Designing a minibinder against ribosomal protein uL29

A helical surface that mixes exposed aromatic rings with arginines poses a chemical problem: a binder has to shield the rings from water while leaving the nearby charges solvated or paired. Our target, the bacterial large ribosomal subunit protein uL29, presents such a surface to a minibinder of 86 residues. Nothing here is measured in a laboratory, and both the structures and the effects of mutations are computed predictions.

Target sequence: MAKKAQDYRQLDDARLDHEINEAYRALFTLRFQHASRQLENYRALREARRTIARLRTIKRERQLAALAEQEKAHG

Starting binder: MTAEELREQPEELLPEPKEARENLDPSKIERLKELARDLRETIEEFEEHLREQGDEASPDDIEFLEAAKKVLEALEQAIREYEENQ

Predicted complex (target, then binder):
């Protein structure tokens, strides 16, 4: 189960942003295709939202770590 | 899915106004309204992330966003037309 977080943490910031953008494109596509067929896989939708949340958490952690380093450099 | 693919198959990907007129019931309209809300939320989140990227945002992602907005607009228009015919 826990393969994902480690793989995403190896991405640099530009690639992390790319993955976030790709995840949003995928979510839009899944929602539209799901409604077009009217019967679709709730699992796929849940997984897409979970992936986005995980990627954004990693980005947020990097932003907070960068701010903490700036404060130490001044202090 | 690419912006080009999204544009090329609007009828297949979009609940058709023809189906809406010929085979509508109240539960189907509520599902279409829910879809519109979900798509709008996704578009707004995606747009915010593209704005944060500024000049680094890919032209392909911007094009996808624009195509997605057109799909949402078409869906919202179909819903309005259905409600006007009730």
């Amino acid at each position: 189960m826990a393969k994902k977080a480690q793989d995403y943490r190896q991405l640099d910031d530009a690639r992390l942003d790319h993955e976030i953008n790709e995840a949003y494109r995928a979510l839009f596509t899944l929602r539209f295709q799901h409604a077009s067929r009217q019967l679709e896989n709730y699992r796929a939708l849940r997984e897409a939202r979970r992936t986005i949340a995980r990627l954004r958490t990693i980005k947020r952690e990097r932003q907070l770590a960068a701010l903490a380093e700036q404060e130490k450099a001044h202090g | 899915m690419t912006a080009e693919e999204l544009r090329e198959q609007p009828e297949e990907l979009l609940p058709e106004p023809k189906e809406a007129r010929e085979n509508l019931d109240p539960s189907k309209i509520e599902r279409l309204k829910e879809l519109a809300r979900d798509l709008r939320e996704t578009i707004e989140e995606f747009e915010e992330h593209l704005r944060e990227q500024g000049d680094e945002a890919s032209p392909d992602d911007i094009e996808f966003l624009e195509a997605a907005k057109k799909v949402l607009e078409a869906l919202e228009q179909a819903i309005r037309e259905y409600e006007e015919n009730q």

Binder helix 3 runs along the target from D17 to A35, helix 4 meets target N21, R25 and F28, and helix 1 reaches target F28 and F32. Residues belong to the binder unless marked as the target's. Each candidate is made from, and compared with, the current lead, which at first is the starting binder.

We begin with L13->I in helix 1, where leucine rests against target F32. When modeled, the mutation appears to leave binding unaffected, and it is not kept. Isoleucine touches target F32, A35 and S36, so a wider reach does not necessarily bring an advantage.

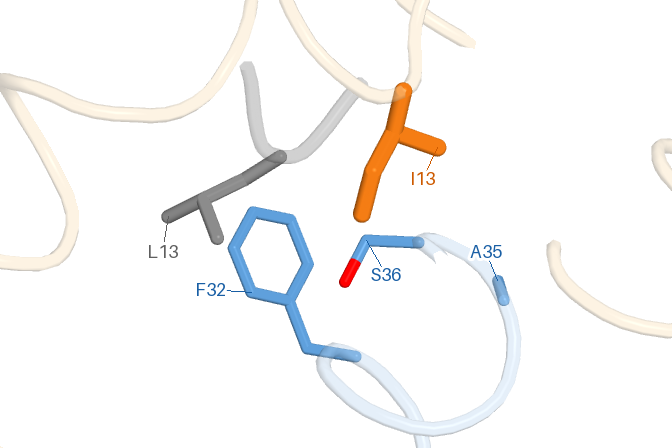
L13->I near target F32, A35 and S36, with the old side chain gray, the new one orange and target residues blue. Here and below, any dashes link polar atoms that lie close in one sampled model; only those that persist from model to model count as bonds in the text.

Next come E12->T in helix 1 and E52->V in helix 3. E12 has no stable target partner, and E52 only grazes target K59. The predicted effect is unfavorable, and both are dropped. T12 brushes target F32 and S36, while V52 makes no lasting contact. These contacts explain little, though removing two negative charges may matter against a basic surface.

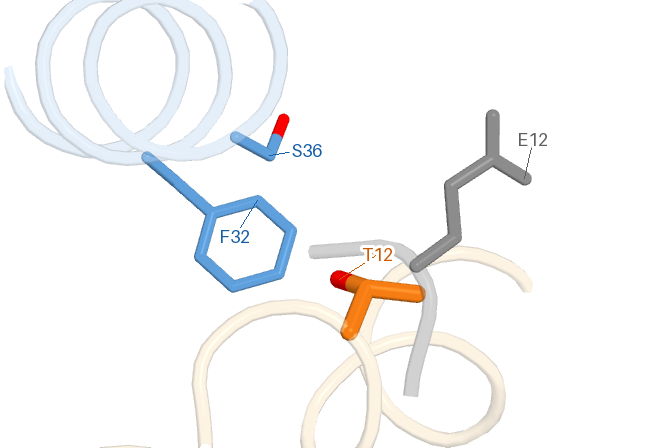
E12->T near target F32 and S36.

K28->Q in helix 3 is paired with D61->L in helix 4. K28 has no regular partner, whereas D61 hydrogen-bonds to target N21, forms a salt bridge with target R25 and lies near target E22. The variant is predicted to bind about as well as the current lead, which stays. L61 still touches target N21, and D60 takes over the salt bridge, which may compensate.

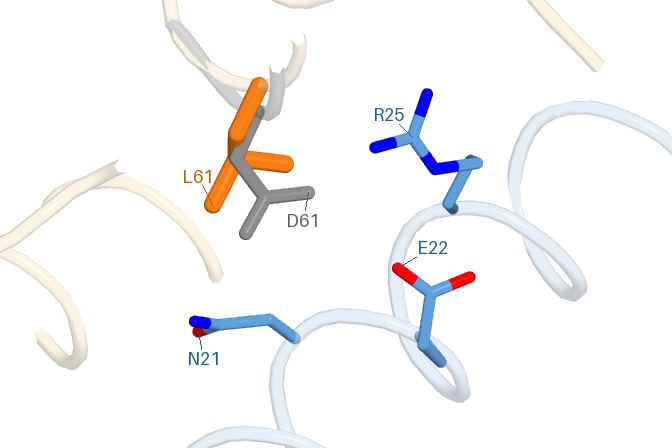
D61->L near target N21, E22 and R25.

I43->M changes a helix 3 residue that lies against target F28. Modeled binding appears unchanged, so isoleucine stays. Methionine only skims the ring, but new contacts elsewhere, including L39 with target R31, may offset that.

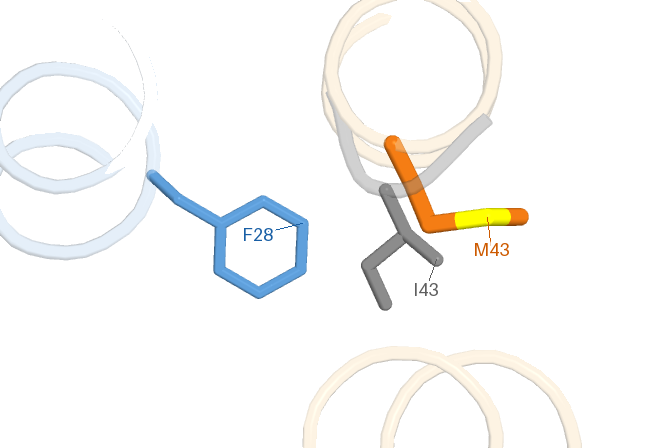
I43->M beside target F28.

D38->N and E45->Y both fall in helix 3. D38 touches target R31, while E45 hydrogen-bonds to target Y24 and pairs with target R49. The prediction is strongly unfavorable, and neither is kept. The binder cannot be placed reliably, so its new contacts are unknown. Losing acidic groups beside arginines is a plausible cause.

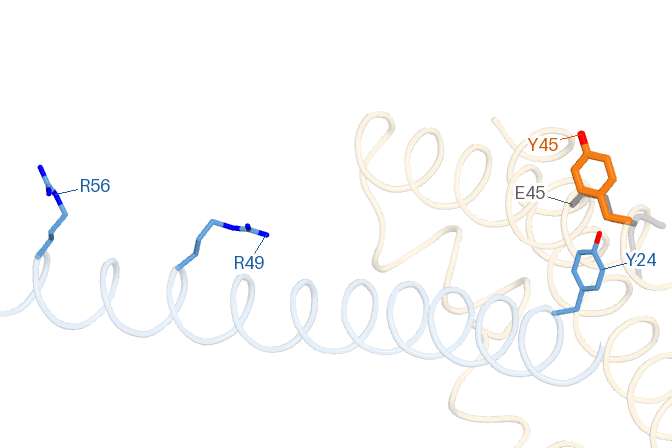
E45->Y with target Y24, R49 and R56.

L39->K replaces a helix 3 leucine that sits against target F28. This variant looks like a far worse binder in the prediction and is set aside. No dependable bound structure emerges. The likely difficulty is placing a charge where a nonpolar side chain covers an aromatic ring.

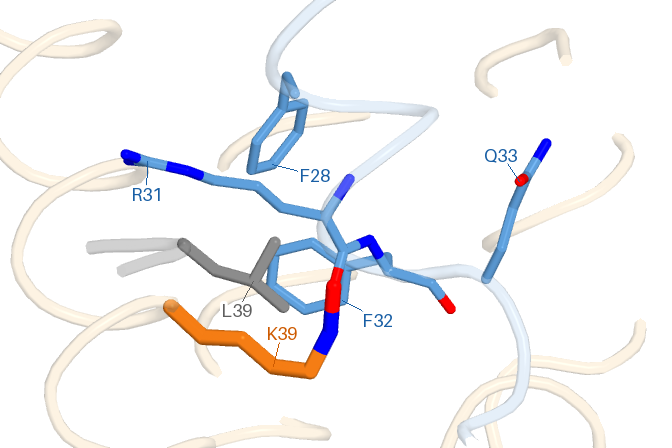
L39->K with target F28, R31, F32 and Q33.

M1->T at the amino terminus comes with Q53->Y in helix 3. M1 touches target T29, and Q53 touches target D17 and hydrogen-bonds to target N21. Modeled together, they appear to impair binding severely and are discarded. The binder's position becomes uncertain, and we cannot assign the loss to either mutation.

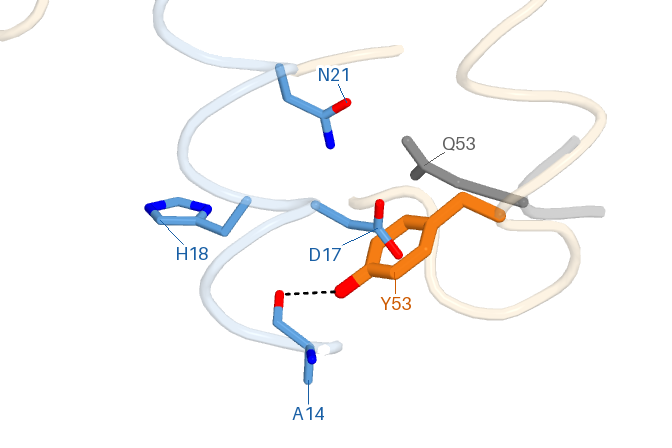
Q53->Y with target A14, D17, H18 and N21.

Now consider Q9->A in helix 1 with L35->V in helix 3. Q9 has no persistent contact, and L35 meets target A35. The predicted effect is favorable, and this candidate becomes the current lead. A9 and M1 now lie against target F32, V35 and L13 touch target A35, and L39 reaches target R31, although V71 leaves target F28. Smaller side chains may let the surfaces settle closer, but the credit belongs to the pair.

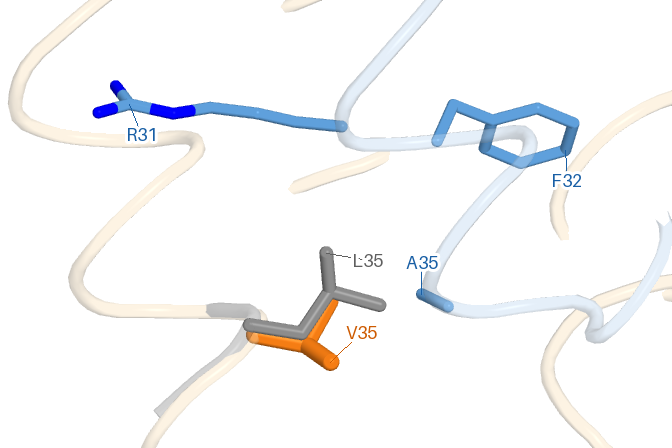
L35->V near target R31, F32 and A35.

T42->W alters a helix 3 threonine that touches target L27 and F28 and hydrogen-bonds to target R31. The variant is predicted to bind neither better nor worse, and threonine stays. Tryptophan keeps both nonpolar contacts, adds target Y24 and hydrogen-bonds to its backbone. Losses, including the salt bridge from E41 to target R31, may cancel the gains.

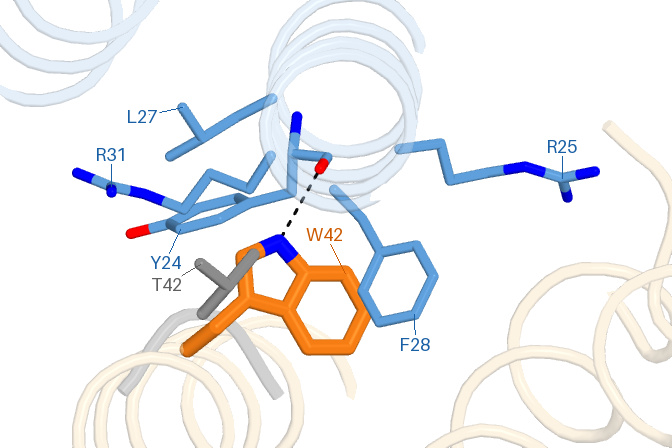
T42->W among target Y24, L27, F28 and R31.

T42->F revisits that position together with F46->I, one turn along, where phenylalanine contacts target N21, Y24 and R25. In the model the pair appears to impair binding greatly, and it is dropped. There is no trustworthy arrangement to inspect. Since tryptophan fits at 42, bulk alone is an unlikely cause, and the branched shape of I46 or the combination may be responsible.

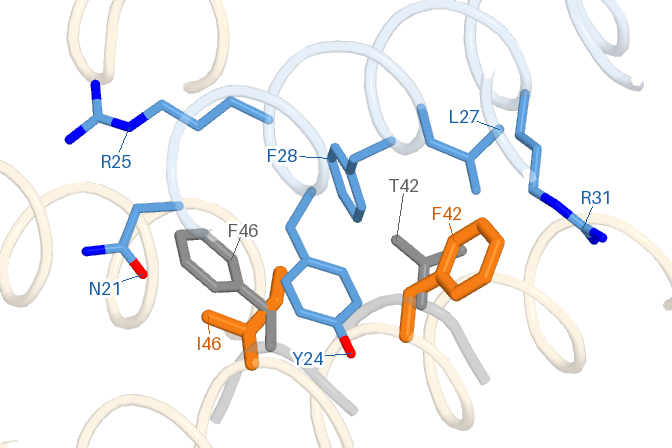
T42->F and F46->I with target N21, Y24, R25, L27, F28 and R31.

V35->M lengthens the side chain facing target A35. No effect on binding is predicted, and valine stays. Methionine keeps the same partner, suggesting that this position accepts more than one nonpolar shape.

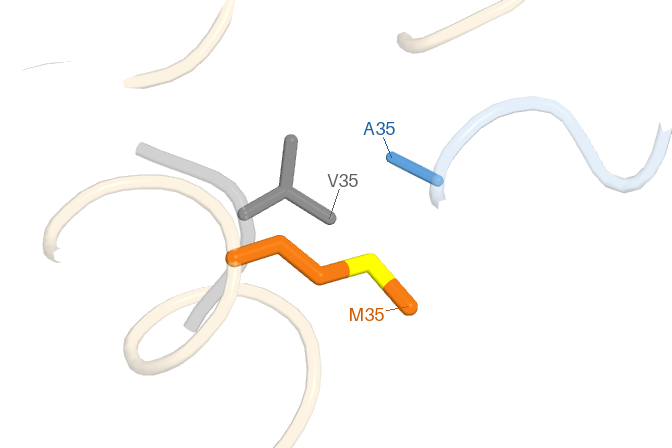
V35->M beside target A35.

I43->M returns, now with E45->V. I43 touches target F28, while E45 hydrogen-bonds to target Y24 and forms salt bridges with target R49 and R56. The variant looks like a much worse binder by computation and is not kept. M43 still meets target F28 and V45 meets target Y24, but valine can make none of glutamate's polar bonds. Because I43->M alone is neutral in the starting binder, suspicion falls mainly on E45->V.

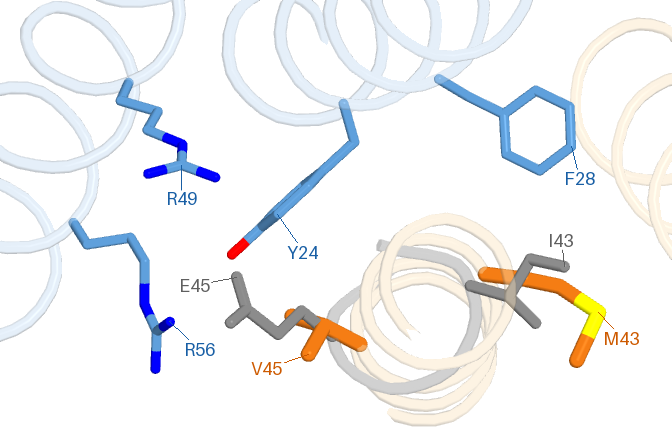
E45->V and I43->M near target Y24, F28, R49 and R56.

A68->M changes a helix 4 alanine that faces target F28. The modeled mutation appears to weaken binding, so alanine stays. M68 and V71 touch that ring, but F64 loses it, and D60 loses its backbone hydrogen bond to target R25. The long side chain probably disturbs how helix 4 sits.

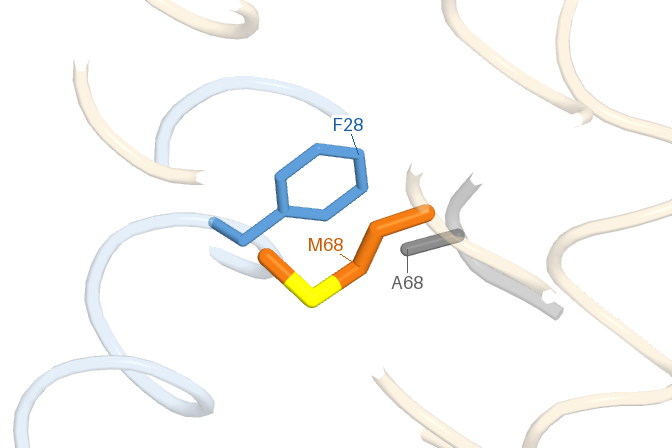
A68->M beside target F28.

L13->F is combined with D60->S in helix 4. In the current lead, L13 touches target F32, A35 and S36, and the D60 backbone bonds to target R25. The computed effect is unfavorable, and neither is retained. Both new residues keep the old partners, so the contacts do not explain the loss.

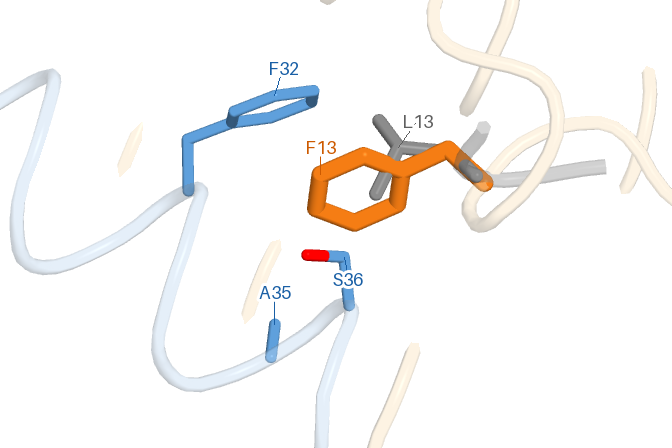
L13->F near target F32, A35 and S36.

F46->W and F64->I change two rings that meet target R25. F46 also touches target N21 and Y24, and F64, in helix 4, touches target F28. The variant is predicted to bind far worse than the current lead and is dropped. Its placement is unreliable. Enlarging one ring while removing the other may spoil their joint fit.

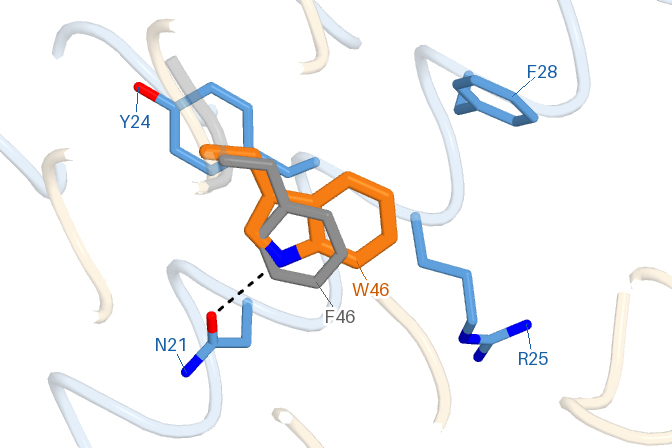
F46->W with target N21, Y24, R25 and F28.

D61->K and V71->N lie in helix 4. D61 bonds to target N21 and R25, while V71 just brushes target F32. Modeled binding appears sharply impaired, and both are rejected. No credible complex results. Leucine is tolerated at 61, so losing the acid seems an insufficient explanation. A positive charge beside target R25, a polar group at 71, or both may be the cause.

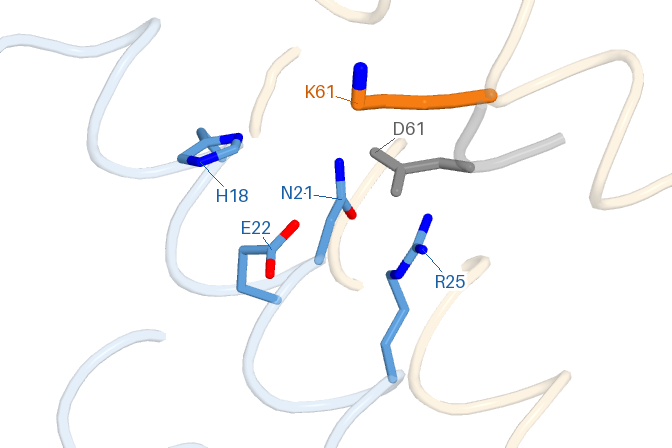
D61->K, laid onto the earlier design's pose, near target H18, N21, E22 and R25.

K28->R accompanies A68->V. K28 now lightly touches target R37, and A68 faces target F28. The prediction shows no net effect, and the current lead stands. R28 lies against target R37 despite their like charges, and V68 touches target F28 and F32. Position 68 seems to allow modest growth, although the two mutations could mask each other.

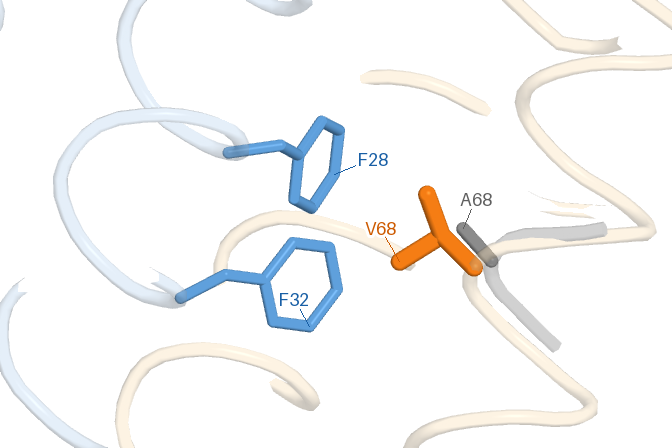
A68->V near target F28 and F32.

F46->L replaces the ring that contacts target N21, Y24 and R25. The variant looks like an equally good binder in the model and is not adopted. Leucine retains target N21 and Y24, suggesting that suitable nonpolar packing matters more here than aromaticity.

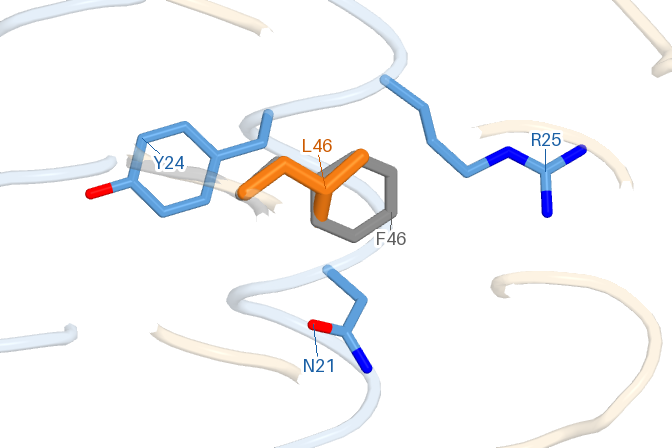
F46->L near target N21, Y24 and R25.

K28->E reverses the charge of the lysine that grazes target R37. The modeled mutation appears to enhance binding, and this candidate becomes the current lead. E28 forms a salt bridge with target R37, and the binder's own R31 gains a hydrogen bond to the backbone of target A35. Charge pairing is the likely reason, consistent with the lack of gain in the candidates carrying glutamine or arginine here.

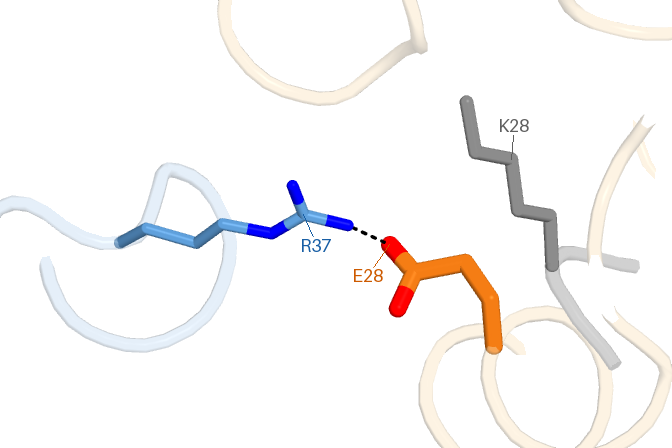
K28->E beside target R37.

The best design overall carries Q9->A, K28->E and L35->V. It is predicted to bind far better than the starting binder, with a confidently modeled interface.

Final binder: MTAEELREAPEELLPEPKEARENLDPSEIERLKEVARDLRETIEEFEEHLREQGDEASPDDIEFLEAAKKVLEALEQAIREYEENQ

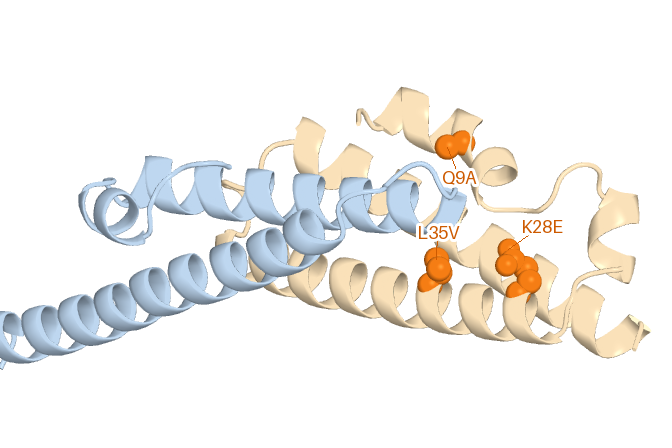
The final complex, with the target pale blue, the binder pale orange and the side chains that differ from the start as orange spheres.

The predictions favor a binder that covers target F28 with nonpolar side chains, here L6, L39, I43, F64 and a small residue at 68. Around target F32 and A35 they favor the compact pairing of A9 and V35, supported by leucine or isoleucine at 13, with methionine also acceptable at 35. Position 42 accepts threonine or tryptophan, and position 46 accepts phenylalanine or leucine against target Y24.

Around that core, the predictions favor glutamate at 28 facing target R37 and glutamate at 45 beside target Y24, although the salt bridges of E45 do not persist in every model. They argue against lysine at 39 and methionine at 68. With less certainty, since these mutations come in pairs, they also argue against removing the acid at 45, putting a positive charge at 61, replacing M1 and Q53 together, or reshaping position 46 along with 42 or 64.